Researcher: The target is the DNA-binding response regulator MtrA from Chloroflexota.

Target sequence: MSRLGNGTDRLRVLIIHPNLETGERLVRSAIQAGHAAHYAPDLRGVLALITRAIPDIIVADRGWLERNGRGLFSALRGCSPLPLICPVESVDRDPVWDRLARAVQAFQTWTGGEVMRVGSLVIDHGRKQVIWRGQPVQLPPLQFKILTVLARRAGQVVSHADLVREVWGIEADDPEARELLKVHIRQIRKRLGLDPERGEVLVSVRGFGYMLTSPEEEG

Starting binder: DTPEDAREFRRRIQAMMREGRSLDEILREVRRFLRRFYGDKFKSEEEVREPARIVVMAMLLYALPFGSYPPEVRRHLRRMVERLSR

Predicted starting complex, target first:
């Protein structure tokens, strides 16, 4: 918890390398640092993974990027934020993931307006757009605002009353706040395609409120 | 430290690239940005140097395939990528 901070410190890493052993070592390095990581050896695999979820950072073999970069950048066109691209040689050392995470944050600030990420959930406040696992999702303005408030406090519980105050601008006791939120949270989960009982990225903390948090990687 | 500040800074770096400014000038500007907005997170000047190189590399990699640049500027930008790759 301490080294990862809130949910926005966890990265989705795409490793692109033609050598399987190097690719798998880089994946293990990212996972050991607390990140989600996927490996692809070629452009077809890369495009398939990107279609499912836009990564925060792409750690890619330099030779591969020289040969295939145009195809990759074309597929990423229009993403906000853009993934950070980190070319690597075949190296003996693992990346310094903490420094990469800070570089990702800076790069995302530059390439997207106010953009927040919680796991596979991307909220582009400037474009009023939500992306879940690489797929755009349309939300009504109120529901978009609910996600925005929760994302600014990712990894922390936001009480029902606080969430209602932030989103509606009113004061409500906890029963009133719960009732007002219930319909909207259910619809957010439905529109994102989340498991209605578990909530995945959007969790109910019984008796307290709601939280946006990164789901565990599939075990 | 606002979204508008970040967009203005991005436009400045993009303009420097189009003008053919040196890699050292661009890296200096990126380091200034990193210190201004993330200074508490870097313990030394050396800690900001690597993130700045990574960010500039990413900006160049996105700019070259789709940017409209005069041939001499495009060649200059490619040379920057080569220098950053060492």
């Amino acid at each position: 918890m301490s080294r990862l901070g809130n949910g926005t410190d966890r990265l989705r890493v795409l490793i692109i390398h033609p050598n399987l052993e190097t690719g798998e070592r880089l994946v293990r390095s990212a996972i050991q640092a607390g990140h989600a990581a996927h490996y692809a050896p070629d452009l077809r695999g890369v495009l398939a993974l990107i279609t499912r979820a836009i990564p925060d950072i792409i750690v890619a073999d330099r030779g591969w990027l020289e040969r295939n970069g145009r195809g990759l950048f074309s597929a990423l066109r229009g993403c906000s934020p853009l993934p950070l691209i980190c070319p690597v040689e075949s190296v003996d050392r693992d990346p310094v993931w903490d420094r990469l995470a800070r570089a990702v944050q800076a790069f995302q600030t530059w390439t997207g307006g106010e953009v927040m990420r919680v796991g596979s959930l991307v909220i582009d406040h400037g474009r009023k757009q939500v992306i879940w696992r690489g797929q755009p999702v349309q939300l009504p303005p109120l529901q978009f605002k609910i996600l925005t408030v929760l994302a600014r406090r990712a990894g922390q519980v936001v009480s029902h009353a606080d969430l209602v105050r932030e989103v509606w601008g009113i004061e409500a006791d906890d029963p009133e706040a719960r009732e007002l939120l219930k319909v909207h949270i259910r619809q957010i989960r439905k529109r994102l395609g989340l498991d209605p009982e578990r909530g995945e990225v959007l969790v109910s903390v019984r008796g307290f409120g709601y939280m946006l948090t990164s789901p565990e990687e599939e075990g | 430290d606002t979204p508008e500040d970040a967009r203005e800074f991005r436009r400045r770096i993009q303009a420097m690239m189009r003008e053919g400014r040196s890699l050292d000038e661009i890296l200096r500007e990126v380091r200034r940005f990193l210190r201004r907005f993330y200074g508490d997170k870097f313990k030394s000047e050396e800690e900001v140097r690597e993130p700045a190189r990574i960010v500039v590399m990413a900006m160049l990699l996105y700019a070259l395939p789709f940017g409209s640049y005069p041939p001499e500027v495009r060649r200059h930008l490619r040379r920057m990528v080569e220098r950053l790759s060492r």

All structures here are computer models, and every effect on binding is predicted from them rather than measured.

Does the binder substitution A6H compromise recognition of the target?

Modeller: No, predicted recognition is essentially unaffected. In helix 1, histidine rests against the target's T109 as alanine does, while binder V55 loses touch with target A103. The starting design remains the template, the best so far, on which each step builds.

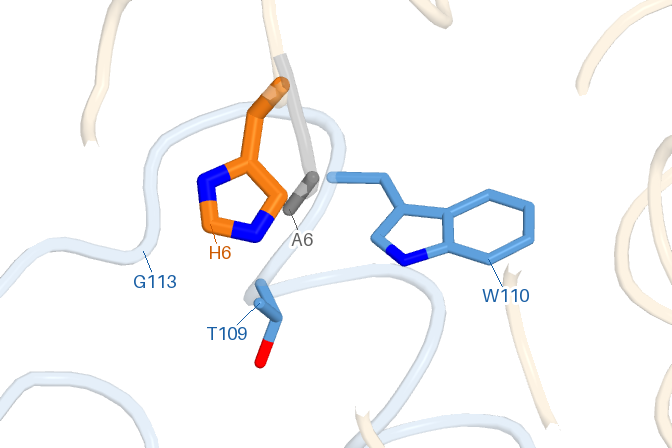
A6H beside target T109, W110 and G113, with the old side chain gray, the new one orange and target residues blue. In every panel, a dashed line is a polar contact in that particular model; a bond that most other predictions lack is treated as absent in the text.

Researcher: Does the L61A variant bind less or more avidly than the template?

Modeller: Far less avidly, the prediction says. From helix 3, L61 lies against target F73, I85 and P87; with alanine, no reliable binding arrangement emerges. A methyl group is probably too short to cover that hydrophobic patch. Leucine stays.

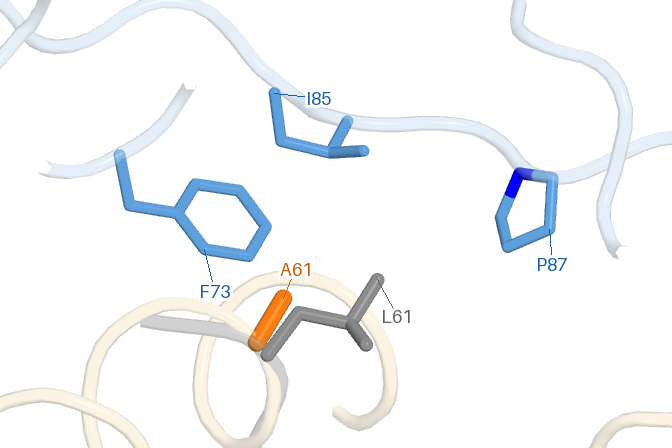
L61A with target F73, I85 and P87.

Researcher: Consider Y62I. Does it raise, lower or preserve binding?

Modeller: It lowers predicted binding sharply. Y62, in helix 3, nestles among target F73, L76, L82, I85 and F107 and hydrogen-bonds to the backbone of P83. The variant cannot be placed with confidence. Isoleucine is hydrophobic too, but the ring's reach, its hydroxyl or both seem necessary, so tyrosine is kept.

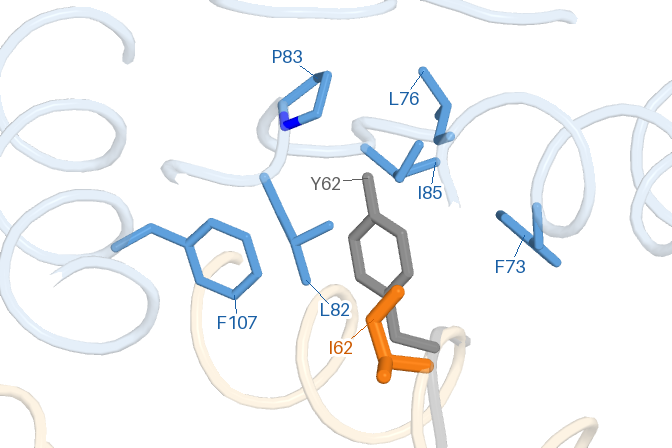
Y62I, overlaid on the template's pose, among target F73, L76, L82, P83, I85 and F107.

Researcher: Does V55H compromise recognition?

Modeller: Yes, severely, in the prediction. V55 in helix 3 touches target A103 and W110, and the histidine variant has no dependable pose. A rigid, polar ring probably fits poorly against these nonpolar neighbours. The template keeps valine.

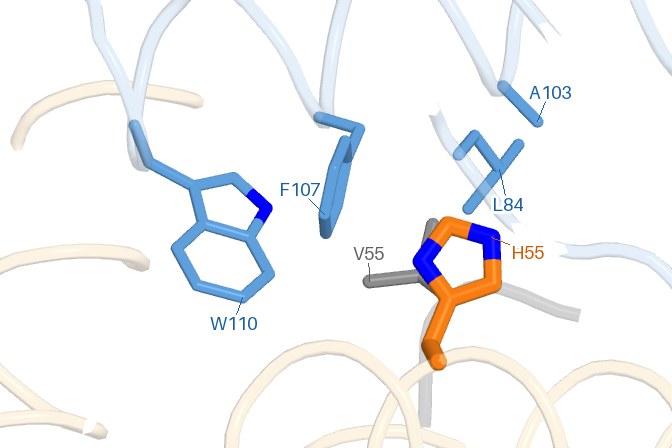
V55H with target L84, A103, F107 and W110.

Researcher: With R10K and M59Q together, is binding less or more avid?

Modeller: Less avid, as modelled, so neither is kept. R10 in helix 1 and M59 in helix 3 both lean on target W110, and R10 also hydrogen-bonds to its backbone. The variant's contacts are uncertain. Lysine might lose that bond, or glutamine might be too polar beside the indole ring, but this step cannot separate their effects.

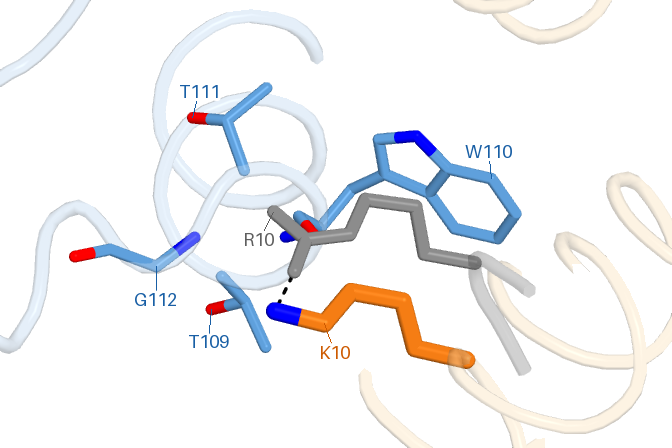
R10K beside target T109, W110, T111 and G112.

Researcher: Consider R7V. Is binding raised, lowered or preserved?

Modeller: Preserved, by prediction. Either side chain at this helix 1 position only grazes target G113, which suggests the charge contributes little there. The template is unchanged.

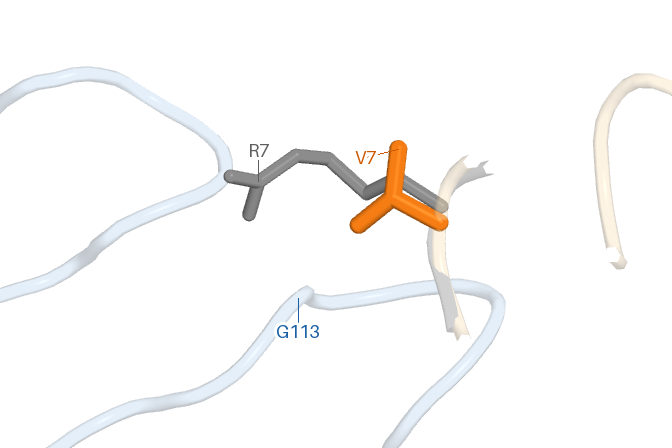
R7V near target G113, with the old binder overlaid on the new pose.

Researcher: Is recognition compromised by A58L?

Modeller: Yes, predicted recognition falls steeply. A58 sits in helix 3 against target F107, and with leucine no convincing complex emerges. Its bulky, branched end may not fit the space available. Alanine stays in the template.

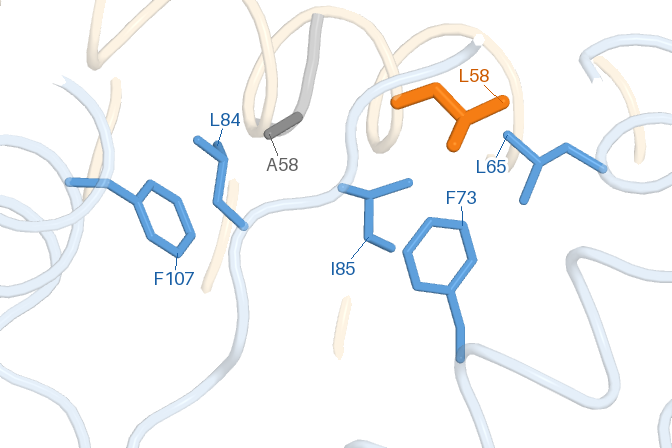
A58L with target L65, F73, L84, I85 and F107.

Researcher: Would K41Q bind less or more avidly than the template?

Modeller: About equally avidly, as computed. K41 in helix 2 skims target R102 and Q105, and glutamine skims those and target N6. Binder A6 also slips off target T109. Removing a positive charge near an arginine might seem helpful, but the contact is probably too marginal to matter. It is not carried forward.

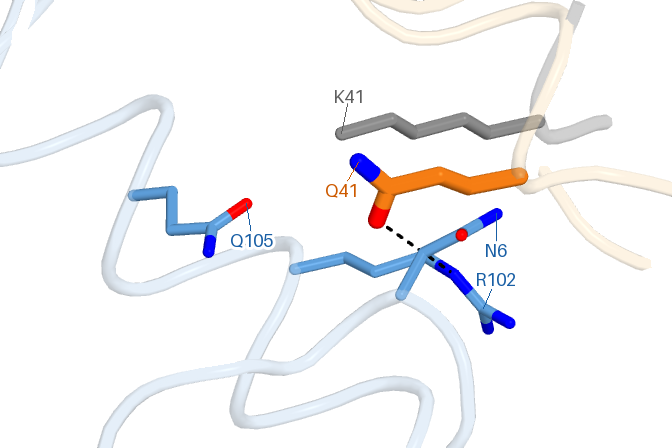
K41Q near target N6, R102 and Q105.

Researcher: Take A58N. Does it raise, lower or preserve binding?

Modeller: It raises predicted binding and joins the template. Asparagine keeps alanine's contact with target F107, reaches L84 and I85, and hydrogen-bonds to the I85 backbone. Binder V55 also meets target F107. Leucine is similar in size and fares badly, so the likely advantage is a flat amide that fits here and finds a backbone partner.

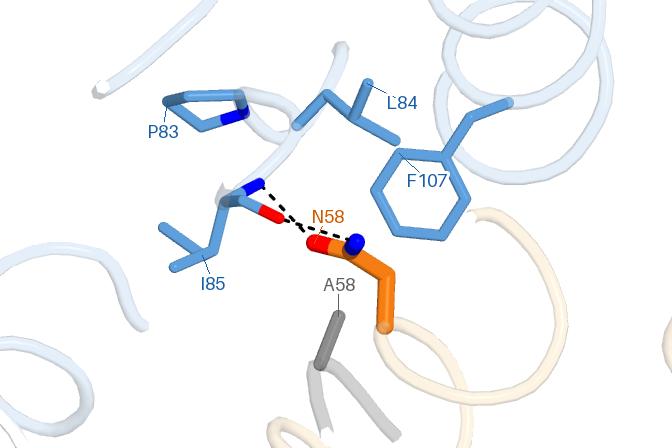
A58N with target P83, L84, I85 and F107.

Researcher: Does M57L compromise recognition?

Modeller: No, recognition is expected to hold about level. Both residues touch target P87 from helix 3, apparently serving equally well as hydrophobic cover. The template retains methionine.

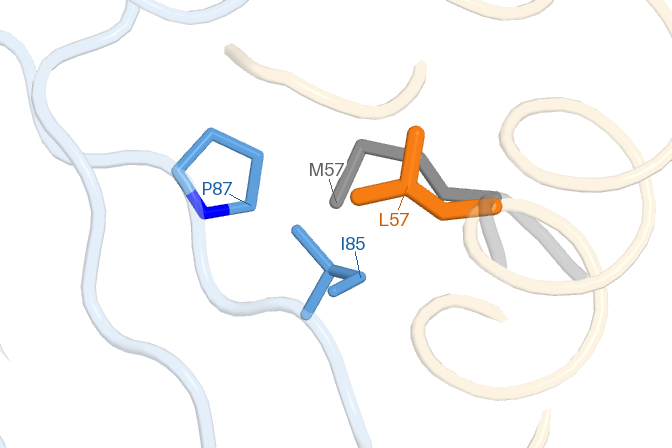
M57L beside target I85 and P87.

Researcher: Is a variant with both A6L and F33L less or more avid?

Modeller: About equally avid, in the prediction. In the current template, A6 only brushes target T109 and E114, whereas leucine settles against T109 and W110. Position 33 in helix 2 makes no consistent contact with either residue in this comparison, and binder Y38 loses target Q105. Gains and losses may cancel, and neither substitution is adopted.

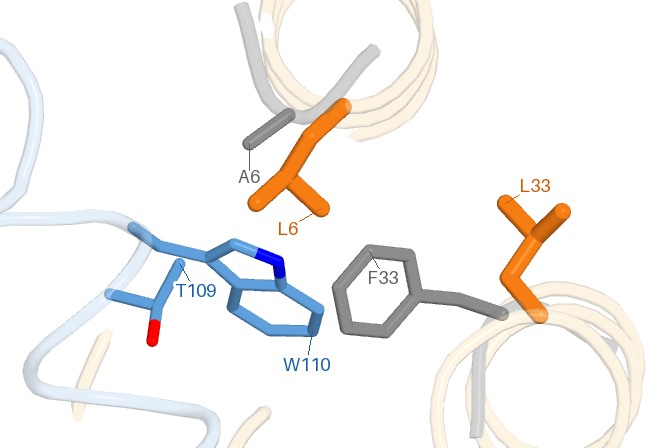
A6L and F33L near target T109 and W110, with the old binder overlaid on the new pose.

Researcher: Consider M59I. Does binding rise, fall or hold?

Modeller: Predicted binding rises, and I59 enters the template. Like methionine, it presses on target W110. Elsewhere, binder P3 gains target V115, the backbone hydrogen bond of binder P65 moves from target R70 to R77, and binder F66 trades target S74 for L82. The stiffer, beta-branched side chain may seat helix 3 differently, though its own contact does not explain the gain.

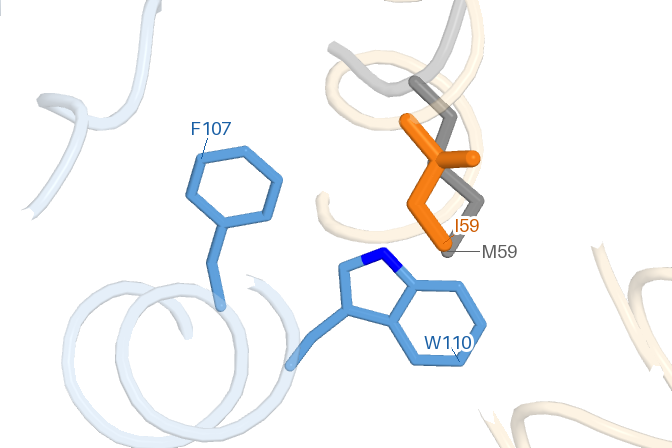
M59I with target F107 and W110.

Researcher: Do P51V and P65A together compromise recognition?

Modeller: No, predicted recognition improves, and both helix 3 substitutions are carried forward. P51 hardly reaches target R99, while valine sits against target A103. Alanine at 65 keeps proline's contact with target F73 and its backbone hydrogen bond to R77. Binder E47 gains a salt bridge with target R102, binder I54 meets target R99, and binder F66 meets target L76. Replacing prolines restores backbone amide hydrogens and may make the helix more regular, but neither change can be credited alone.

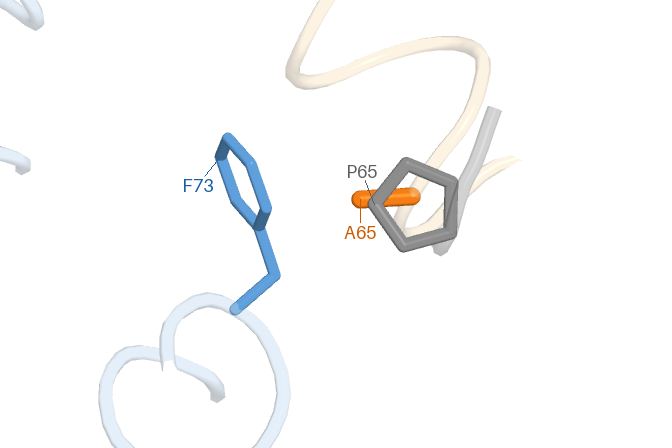
P65A beside target F73.

Researcher: Does M57Y bind less or more avidly than this template?

Modeller: About equally avidly, as modelled. M57 now has no stable target contact; tyrosine reaches target P87, and binder L61 regains target F73. The added contacts bring no clear benefit, suggesting that position 57 is peripheral. Methionine stays.

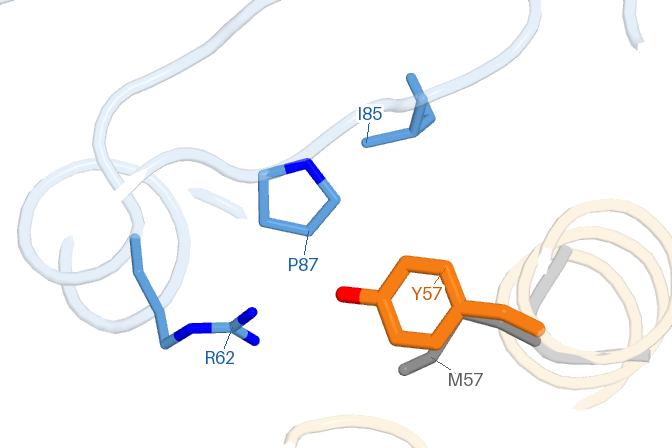
M57Y with target R62, I85 and P87.

Researcher: Consider E47D with L61M. Do they raise, lower or preserve binding?

Modeller: They preserve predicted binding. In helix 3, E47 lies along target R102 and forms a salt bridge with it; the shorter aspartate gives up that packing but bridges to both R99 and R102. Methionine at 61 keeps leucine's contact with target I85 and adds F73, plausibly supplying the hydrophobic reach that alanine lacks. Binder V51 and M57 pick up target R99 and P87, respectively, while binder F33 loses target W110. Neither substitution is kept.

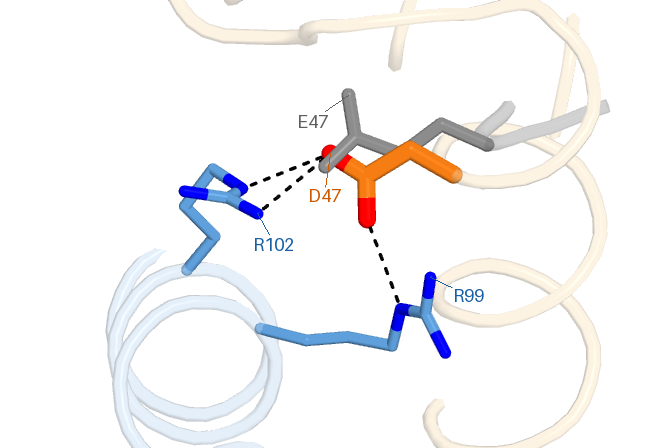
E47D with target R99 and R102.

Researcher: Does V55M compromise recognition?

Modeller: No, computed recognition is about the same. V55 now makes only glancing contact with target A103, A106 and F107, whereas methionine rests on A106 and W110. A flexible, nonpolar chain may adapt where histidine cannot, although those substitutions sit in different templates. Valine remains.

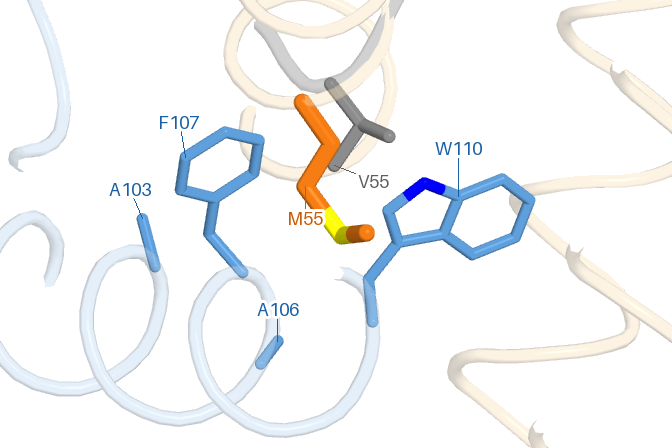
V55M among target A103, A106, F107 and W110.

Researcher: Which design is best overall?

Modeller: The one carrying P51V, A58N, M59I and P65A. It is predicted to bind far better than the start, and its interface is modelled with confidence.

Its sequence: DTPEDAREFRRRIQAMMREGRSLDEILREVRRFLRRFYGDKFKSEEEVREVARIVVMNILLYALAFGSYPPEVRRHLRRMVERLSR

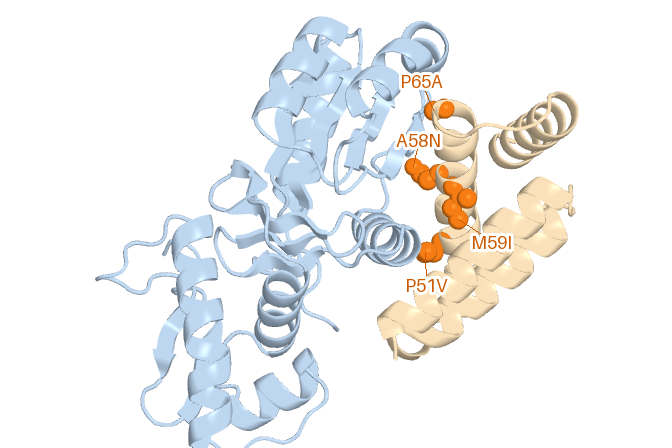
The whole final complex, with the target pale blue, the binder pale orange and side chains that differ from the start as orange spheres.

Researcher: What does this target want from a binder?

Modeller: The predictions favor a largely hydrophobic helix 3 with polar groups placed to meet the target's backbone. Binder Y62 supplies an aromatic ring amid target F73, L76, L82, I85 and F107 and bonds to P83, while binder N58 offers a compact amide to target I85. Position 61 wants a sizeable nonpolar chain such as leucine or methionine. Binder I54 and F66 extend this face, though neither is varied here.

Around target W110, the predictions favor isoleucine over methionine at binder position 59, alongside binder F9, I13 and F33, with binder R10 bonding to the tryptophan's backbone. Nearby, binder Y38 hydrogen-bonds to target T109, and an acidic residue at 47 pairs with target R102. Valine at 51 and alanine at 65 are favored, as a pair, over prolines.

The changes to avoid in the binder are alanine at 61, isoleucine at 62, leucine at 58, histidine at 55, and R10K combined with M59Q. The substitutions at 6, 7, 41 and 57 leave predicted binding about level, even when they add contacts.